A nanobody against a Planococcaceae head-tail connector protein

The surface this nanobody covers on its target, a head-tail connector protein from Planococcaceae, is part helix and part loop. The helices present mostly charged side chains, and the loops mix exposed phenylalanines with polar residues. All structures and binding effects here are computed rather than measured, and they may be mistaken.

The target, possibly one domain of the full protein: MPSIEQVRKDLRVSSNAFDDEIESLMAAARADLKSSGVSAEKVDATTNTDPLIDRAIRIYCKAEYGFDNPEAPRFRESYQMLKDHLCLAGDYREQSVE

The starting nanobody: QVQLQESGGGLVQAGGSLRLSCAASGSSYSFRIMGWYRQAPGKEREFVAGISRSGGTEYADSVKGRFTISRDNDTVYLQMNSLKPEDTAVYYCAAWRQSSSGSGRSKTYWGQGTQVTVSS

Modelled complex:
């Protein structure tokens, strides 16, 4: 998963006053990817992270964070397209069903 | 349906104070961030102040030390002290809700606005 520092940069947020809200969005993105069949190990990794999964989480946050966000529809579309790719690609699919 | 209703606007002399309130109506909501924006004639809407459910606050540089945001559940307040003519604007309440589902969409709600006019 991306660092919170990177997500703050993406959102053009200069302080940590809303970190709890950003972390909640990152958690929602991870939950959405896993529930869609993406590998939990890759989604939740904090080291040797996957660039496409990191990008998906960052795009989700750009789409869903904050008030006046006129670009949200574009980011939501991009997230959906990337999630659809990750769900279909064998290297990204969850291997063992619990 | 969520409706946000601002109150407390009006006309005040420079150096004076006003307190804005904004209440959400409808069933139980749990807005993660509530805040205030303002728009003066011919200008873009600008951020004034925001507050999270956990109490984290953020202010625009132009109001720091003069304005204080606070909240009680889904009611948000803006105490405006040492008002200046450049604070004259329509003030809008905003509330942001994160979806309870990861696949759901976050939503921003806006109030109708309340006029604040600061005379010199």

Numbering is sequential along each chain, with no antibody scheme. Replacements are always in the binder, and each candidate is made from, and compared with, the best design so far, which I call the template.

We begin with S52R in CDR2, where the serine rests against the target's Phe18. Predicted binding deteriorates sharply versus the template. No reliable complex emerges, so there are no new contacts to read, but arginine is probably too long for a site this close to the ring.

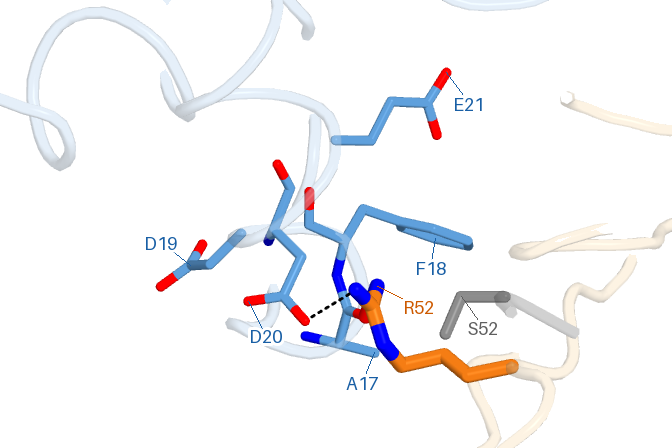
S52R near the target's Phe18, Asp20 and Glu21, with the old side chain gray, the new one orange and target residues blue. The close-ups each come from a single predicted structure, whose polar contacts are dashed; some don't hold up in repeat predictions, and the text doesn't count them.

Next comes R32T+I51F+S54A. Arg32 in CDR1 lies against the target's Glu21, while Ile51 and Ser54 in CDR2 only graze its Phe18 and Asp20. If tested, this candidate should come out far behind the template. Its placement is uncertain. Removing a positive charge beside a glutamate is a plausible cost, though the three replacements cannot be separated.

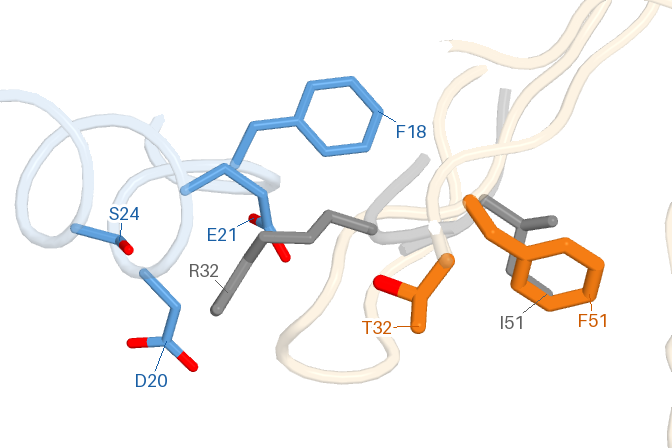
R32T+I51F laid onto the template's pose, near the target's Phe18, Asp20 and Glu21.

S101R+G104S+S106T alters CDR3. Ser101 brushes the target's Tyr60, and Gly104 its Tyr60 and Glu64. Ser106 is much more involved, hydrogen bonding to the target's Glu64 through both side chain and backbone, and to Arg76 through its backbone. The combination renders the binder much less potent in the prediction. It yields no trustworthy pose, and by itself cannot tell us which replacement is responsible.

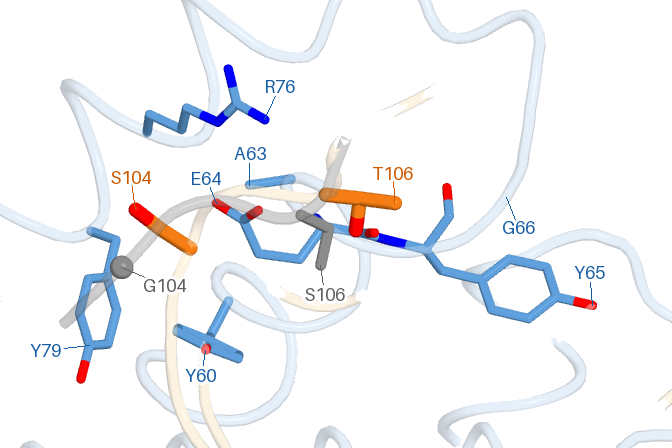
G104S+S106T laid onto the template's pose, near the target's Tyr60, Glu64 and Arg76.

S106T alone isolates the serine that bonds to the target's Glu64 and Arg76. If it were made, binding would probably be severely compromised. The binder finds no definite position, so this replacement could account for the previous result. Threonine keeps the hydroxyl, which suggests that its extra methyl crowds the site or disturbs the backbone geometry.

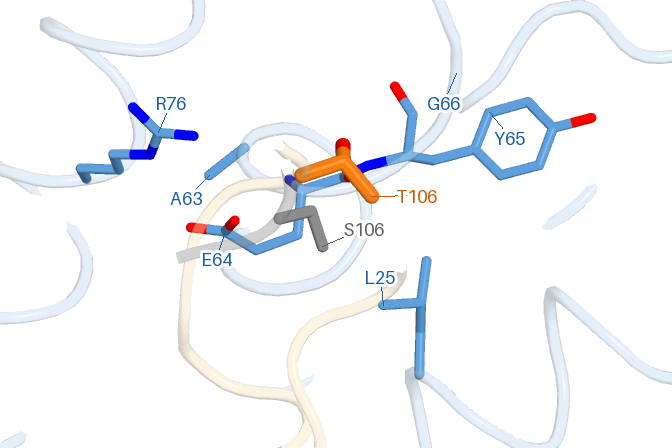
S106T laid onto the template's pose, beside the target's Glu64 and Arg76.

S106L puts a hydrocarbon side chain into the same hydrogen-bond network. We'd expect binding to be far weaker than the template's. Again the complex is ill defined. Leucine adds bulk and removes the hydroxyl, and taken with threonine it suggests there is room for little more than serine.

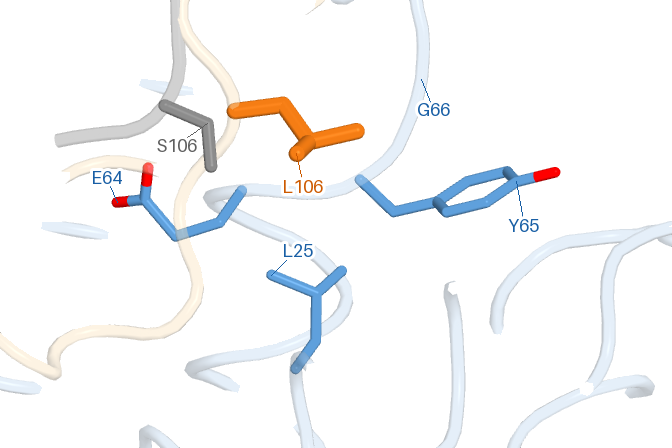
S106L laid onto the template's pose, near the target's Leu25, Glu64 and Tyr65.

G102L replaces a CDR3 glycine whose backbone hydrogen bonds to the target's Tyr60. The candidate's predicted affinity decreases. With no dependable pose the cause is unclear, though leucine may not suit the loop as it sits in this template.

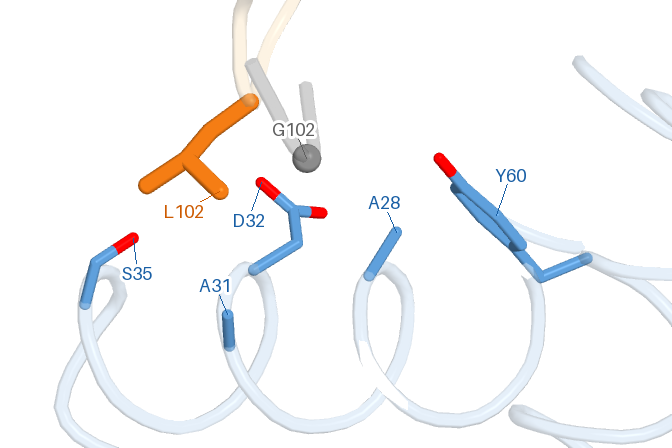
G102L near the target's Ala28, Ala31, Asp32 and Tyr60.

Ile33 in CDR1 packs against the target's Phe18, Glu21 and Phe67, and I33N makes it polar. Computed binding falls steeply versus the template. No convincing complex forms. An amide between two aromatic rings would probably give up its water without finding good partners in return.

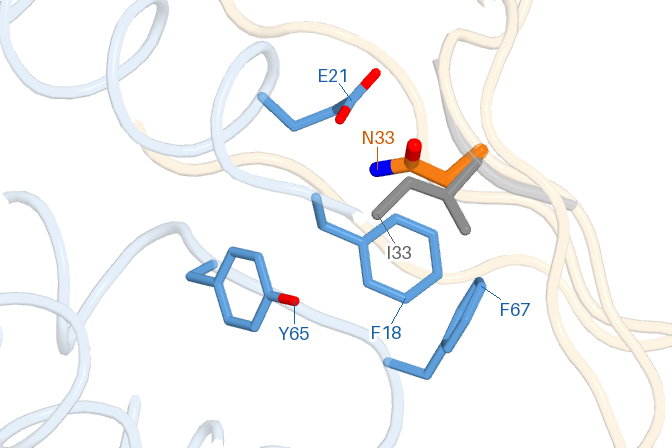
I33N laid onto the template's pose, among the target's Phe18, Glu21 and Phe67.

S52T+T57S+A95F changes the serine against the target's Phe18, along with Thr57 in CDR2 and Ala95 in CDR3, which skim its Ala17 and Phe67 respectively. In a test, this should finish well behind the template. The docking is unresolved. Crowding at position 52 would fit the arginine result, but the large ring at 95 could equally be the cause.

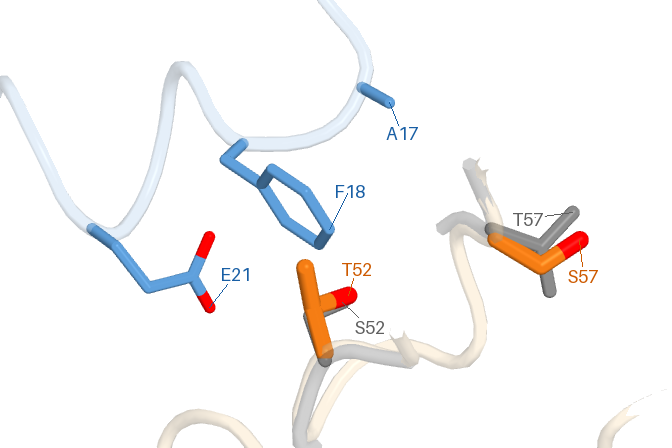
S52T+T57S laid onto the template's pose, near the target's Ala17, Phe18 and Glu21.

G102P returns to the glycine that bonds to the target's Tyr60. It renders the binder more potent in the prediction. The backbone bond survives, and the proline ring now packs against the target's Ala28, Ala31 and Asp32. A compact ring suits a surface of short side chains, and it may also stiffen a loop rich in serine and glycine. This candidate becomes the template.

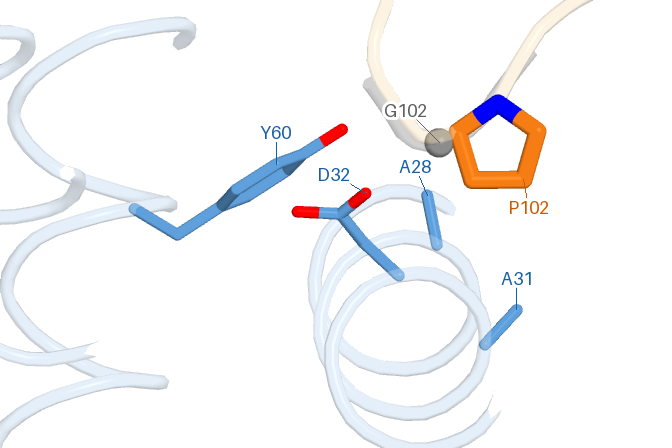
G102P beside the target's Ala28, Ala31, Asp32 and Tyr60.

P102I exchanges that ring, lying on the target's Ala28, Ala31 and Asp32, for a branched side chain. Were it made, binding would probably be badly compromised. The pose is no longer credible. Isoleucine is amply hydrophobic, so I infer that proline's advantage here comes from its shape or its restraint of the backbone.

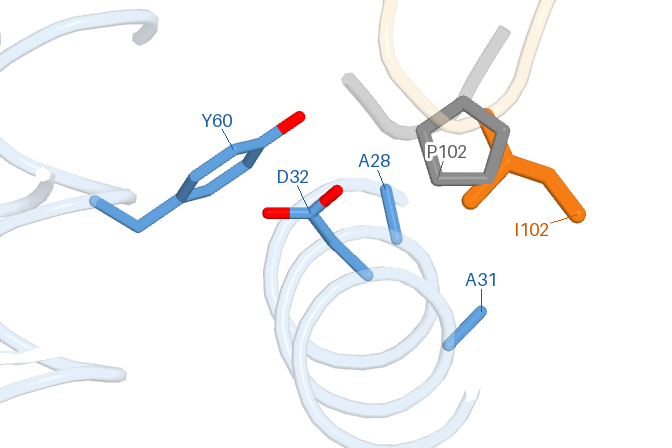
P102I near the target's Ala28, Ala31, Asp32 and Tyr60.

G35D places a carboxylate at the end of CDR1, where the glycine makes glancing contact with the target's Phe67. We'd expect much weaker binding than the template's. The binder cannot be placed with any assurance. Glycine probably leaves space for the ring, and aspartate would fill that space with a buried charge.

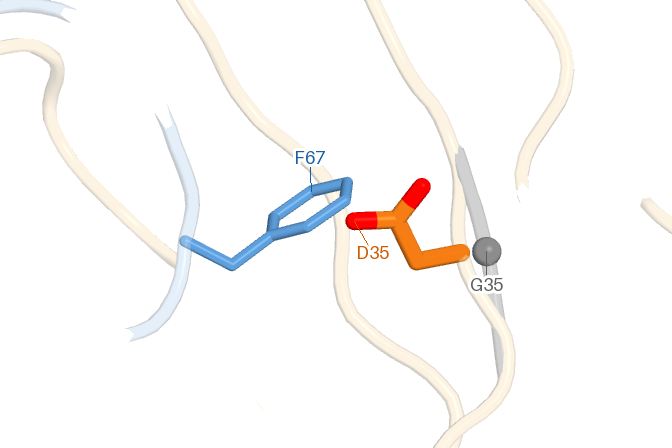
G35D laid onto the template's pose, next to the target's Phe67.

R105H changes a CDR3 arginine that lies against the target's Arg76, bringing like charges together. Modelled affinity increases. The histidine packs against both Glu64 and Arg76 of the target and hydrogen bonds to each. Being mostly neutral, and able to donate and accept hydrogen bonds, it likely relieves the repulsion while serving both partners. The template now carries G102P+R105H.

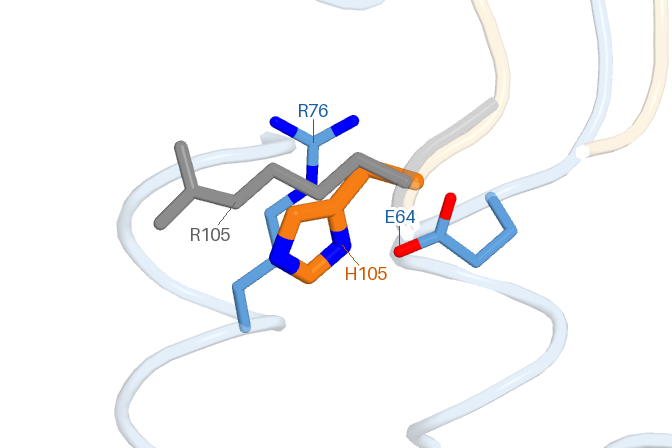
R105H beside the target's Glu64 and Arg76.

Q98F replaces a CDR3 glutamine that hydrogen bonds to the side chain and backbone of the target's Ser24 and packs against Ser24 and Leu25. Predicted binding deteriorates greatly versus the template. The phenylalanine reaches the target's Leu25, Ala28 and Tyr60, but the bonds to Ser24 are gone, as is the packing of the binder's Pro102. The ring seems to displace the proline, buying new contacts at the expense of existing ones.

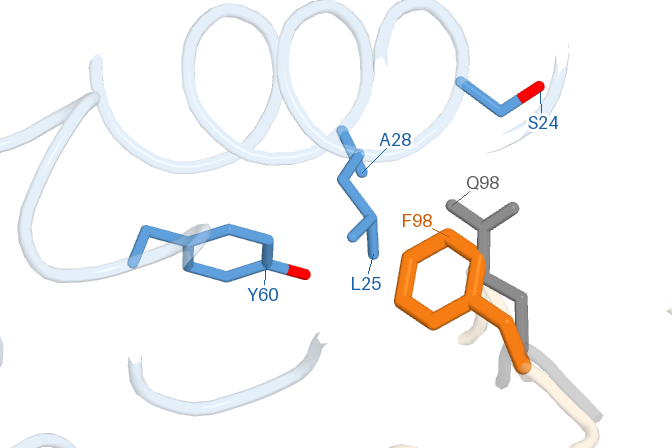
Q98F among the target's Ser24, Leu25, Ala28 and Tyr60.

S99P changes the neighboring serine, which has no lasting contact with the target. If tested, it should come out behind the template. The proline gains packing against the target's Leu25 and Glu64, but the binder's Gln98 loses part of its hold on Ser24, and Arg32 loses a hydrogen bond to that same target residue. Proline here may fix the loop in a less useful shape.

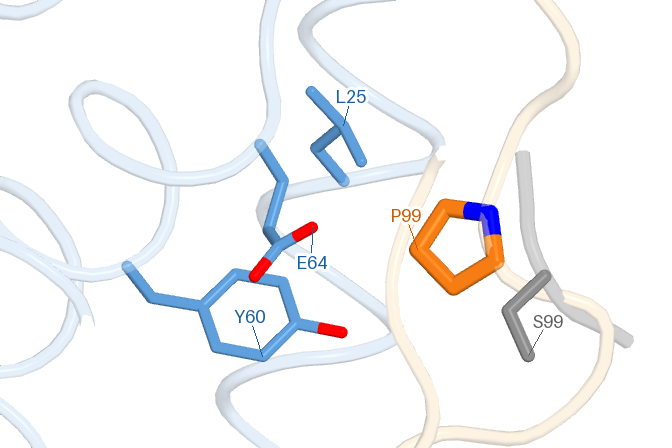
S99P near the target's Leu25, Tyr60 and Glu64.

W96S removes a large CDR3 side chain that spans the target's Glu21, Leu25 and Glu64 through Phe67 and hydrogen bonds to the Glu64 backbone. This is predicted to leave the binder less potent. Serine touches only Phe67, and the interface shifts. The binder's Ser52 and Ser54 gain hydrogen bonds to the target's Asp20 and Ile33 reaches Gly66, while bonds to Ser24 and the salt bridge from the binder's Arg45 to Asp68 are lost. A small polar group is probably a poor partner for Phe67.

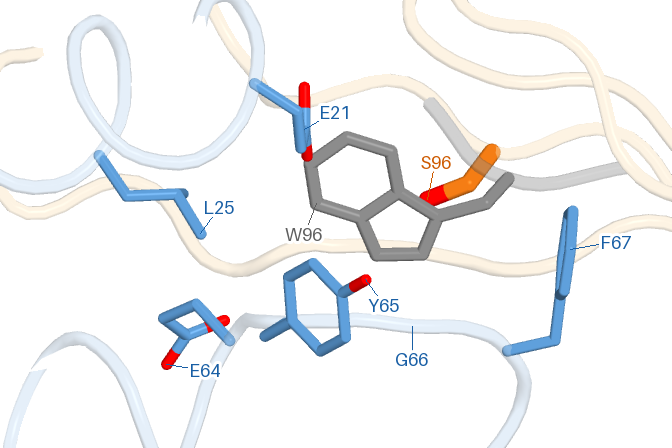
W96S near the target's Glu21, Leu25, Glu64 and Phe67.

S54T adds a methyl to the CDR2 serine at the edge of the target's Asp20. If it were made, binding would probably be essentially untouched. Threonine meets Asp20 just as lightly, so the methyl apparently neither helps nor intrudes. The template keeps its serine.

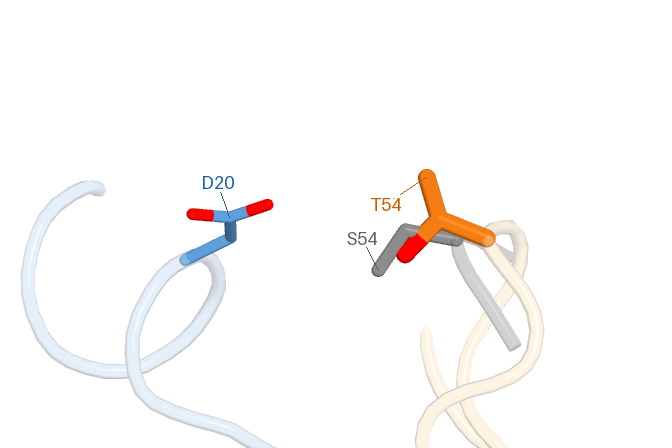
S54T next to the target's Asp20.

T57V+W96V+P102L combines three replacements. Thr57 grazes the target's Ala17, Trp96 covers the patch from Glu21 to Phe67, and Pro102 lies on Ala28, Ala31 and Asp32 while bonding to Tyr60. We'd expect binding to be stronger than the template's. Val57 brushes the target's Ala17 and Phe18, Val96 packs only against Phe67, and Leu102 has no persistent contact. The binder's Arg32 and Gln98 give up their bonds to Ser24, but Arg32 now bonds to the Glu64 backbone, Ile33 reaches Gly66, and the framework's Phe47 packs against Phe67.

The binder appears to reseat around the target's Phe67, with valine keeping position 96 hydrophobic where serine did not. That might make the contacts at 102 dispensable and explain why leucine is tolerated now. No single replacement can take the credit, and all three pass into the template.

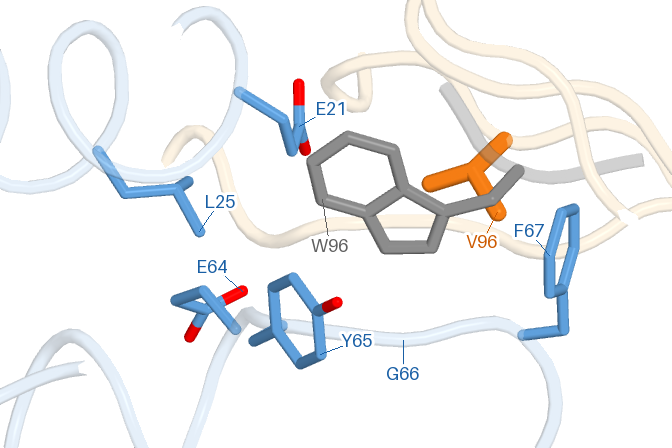
W96V near the target's Glu21, Leu25, Glu64 and Phe67.

V57Y enlarges the valine that skims the target's Ala17 and Phe18. Computed affinity decreases. Tyrosine touches the same residues just as lightly, and the binder's Gly104 gains a backbone hydrogen bond to the target's Tyr60. These contacts do not explain the loss, and the valine stays.

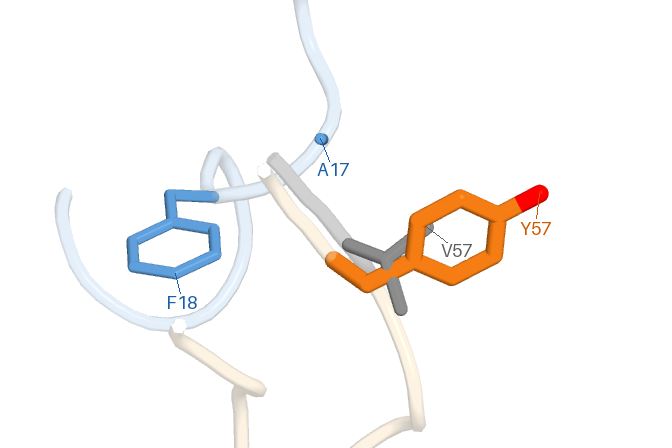
V57Y near the target's Ala17 and Phe18.

The best design is therefore the start with T57V+W96V+G102L+R105H, position 102 having reached leucine by way of proline. It is predicted to bind far better than the start, with a well-defined interface.

Its sequence: QVQLQESGGGLVQAGGSLRLSCAASGSSYSFRIMGWYRQAPGKEREFVAGISRSGGVEYADSVKGRFTISRDNDTVYLQMNSLKPEDTAVYYCAAVRQSSSLSGHSKTYWGQGTQVTVSS

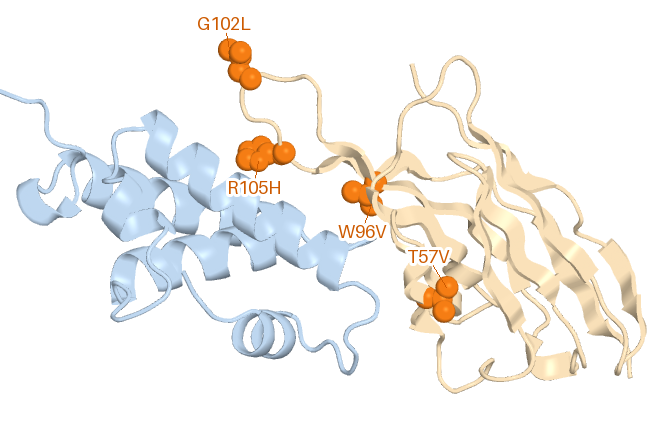
The whole final complex, with the target pale blue, the binder pale orange and the side chains that differ from the start as orange spheres.

What the predictions favor, above all, is a hydrophobic cradle for the target's Phe67, built from the binder's Ile33, Tyr37, Phe47, Ala94, Val96 and Thr108, with glycine at 35 leaving room. Ile33 also covers the target's Phe18, helped by a small Ser52 and by Glu58. Around this core they favor matched polar partners: the binder's Arg32 for Glu21, Arg45 for Asp68, Glu58 for Ser15, and Ser52 and Ser54 for Asp20. The target's Glu64 and Arg76 are best served by histidine at 105 and serine at 106.

They disfavor polar or charged replacements in the cradle, arginine at 52 or facing the target's Arg76, and even slightly more bulk at 106, as well as phenylalanine at 98, proline at 99 and tyrosine at 57. Positions 96 and 102 depend on their surroundings: tryptophan and proline suit the earlier arrangement, while valine and leucine are favored only as part of the combination in which they appear.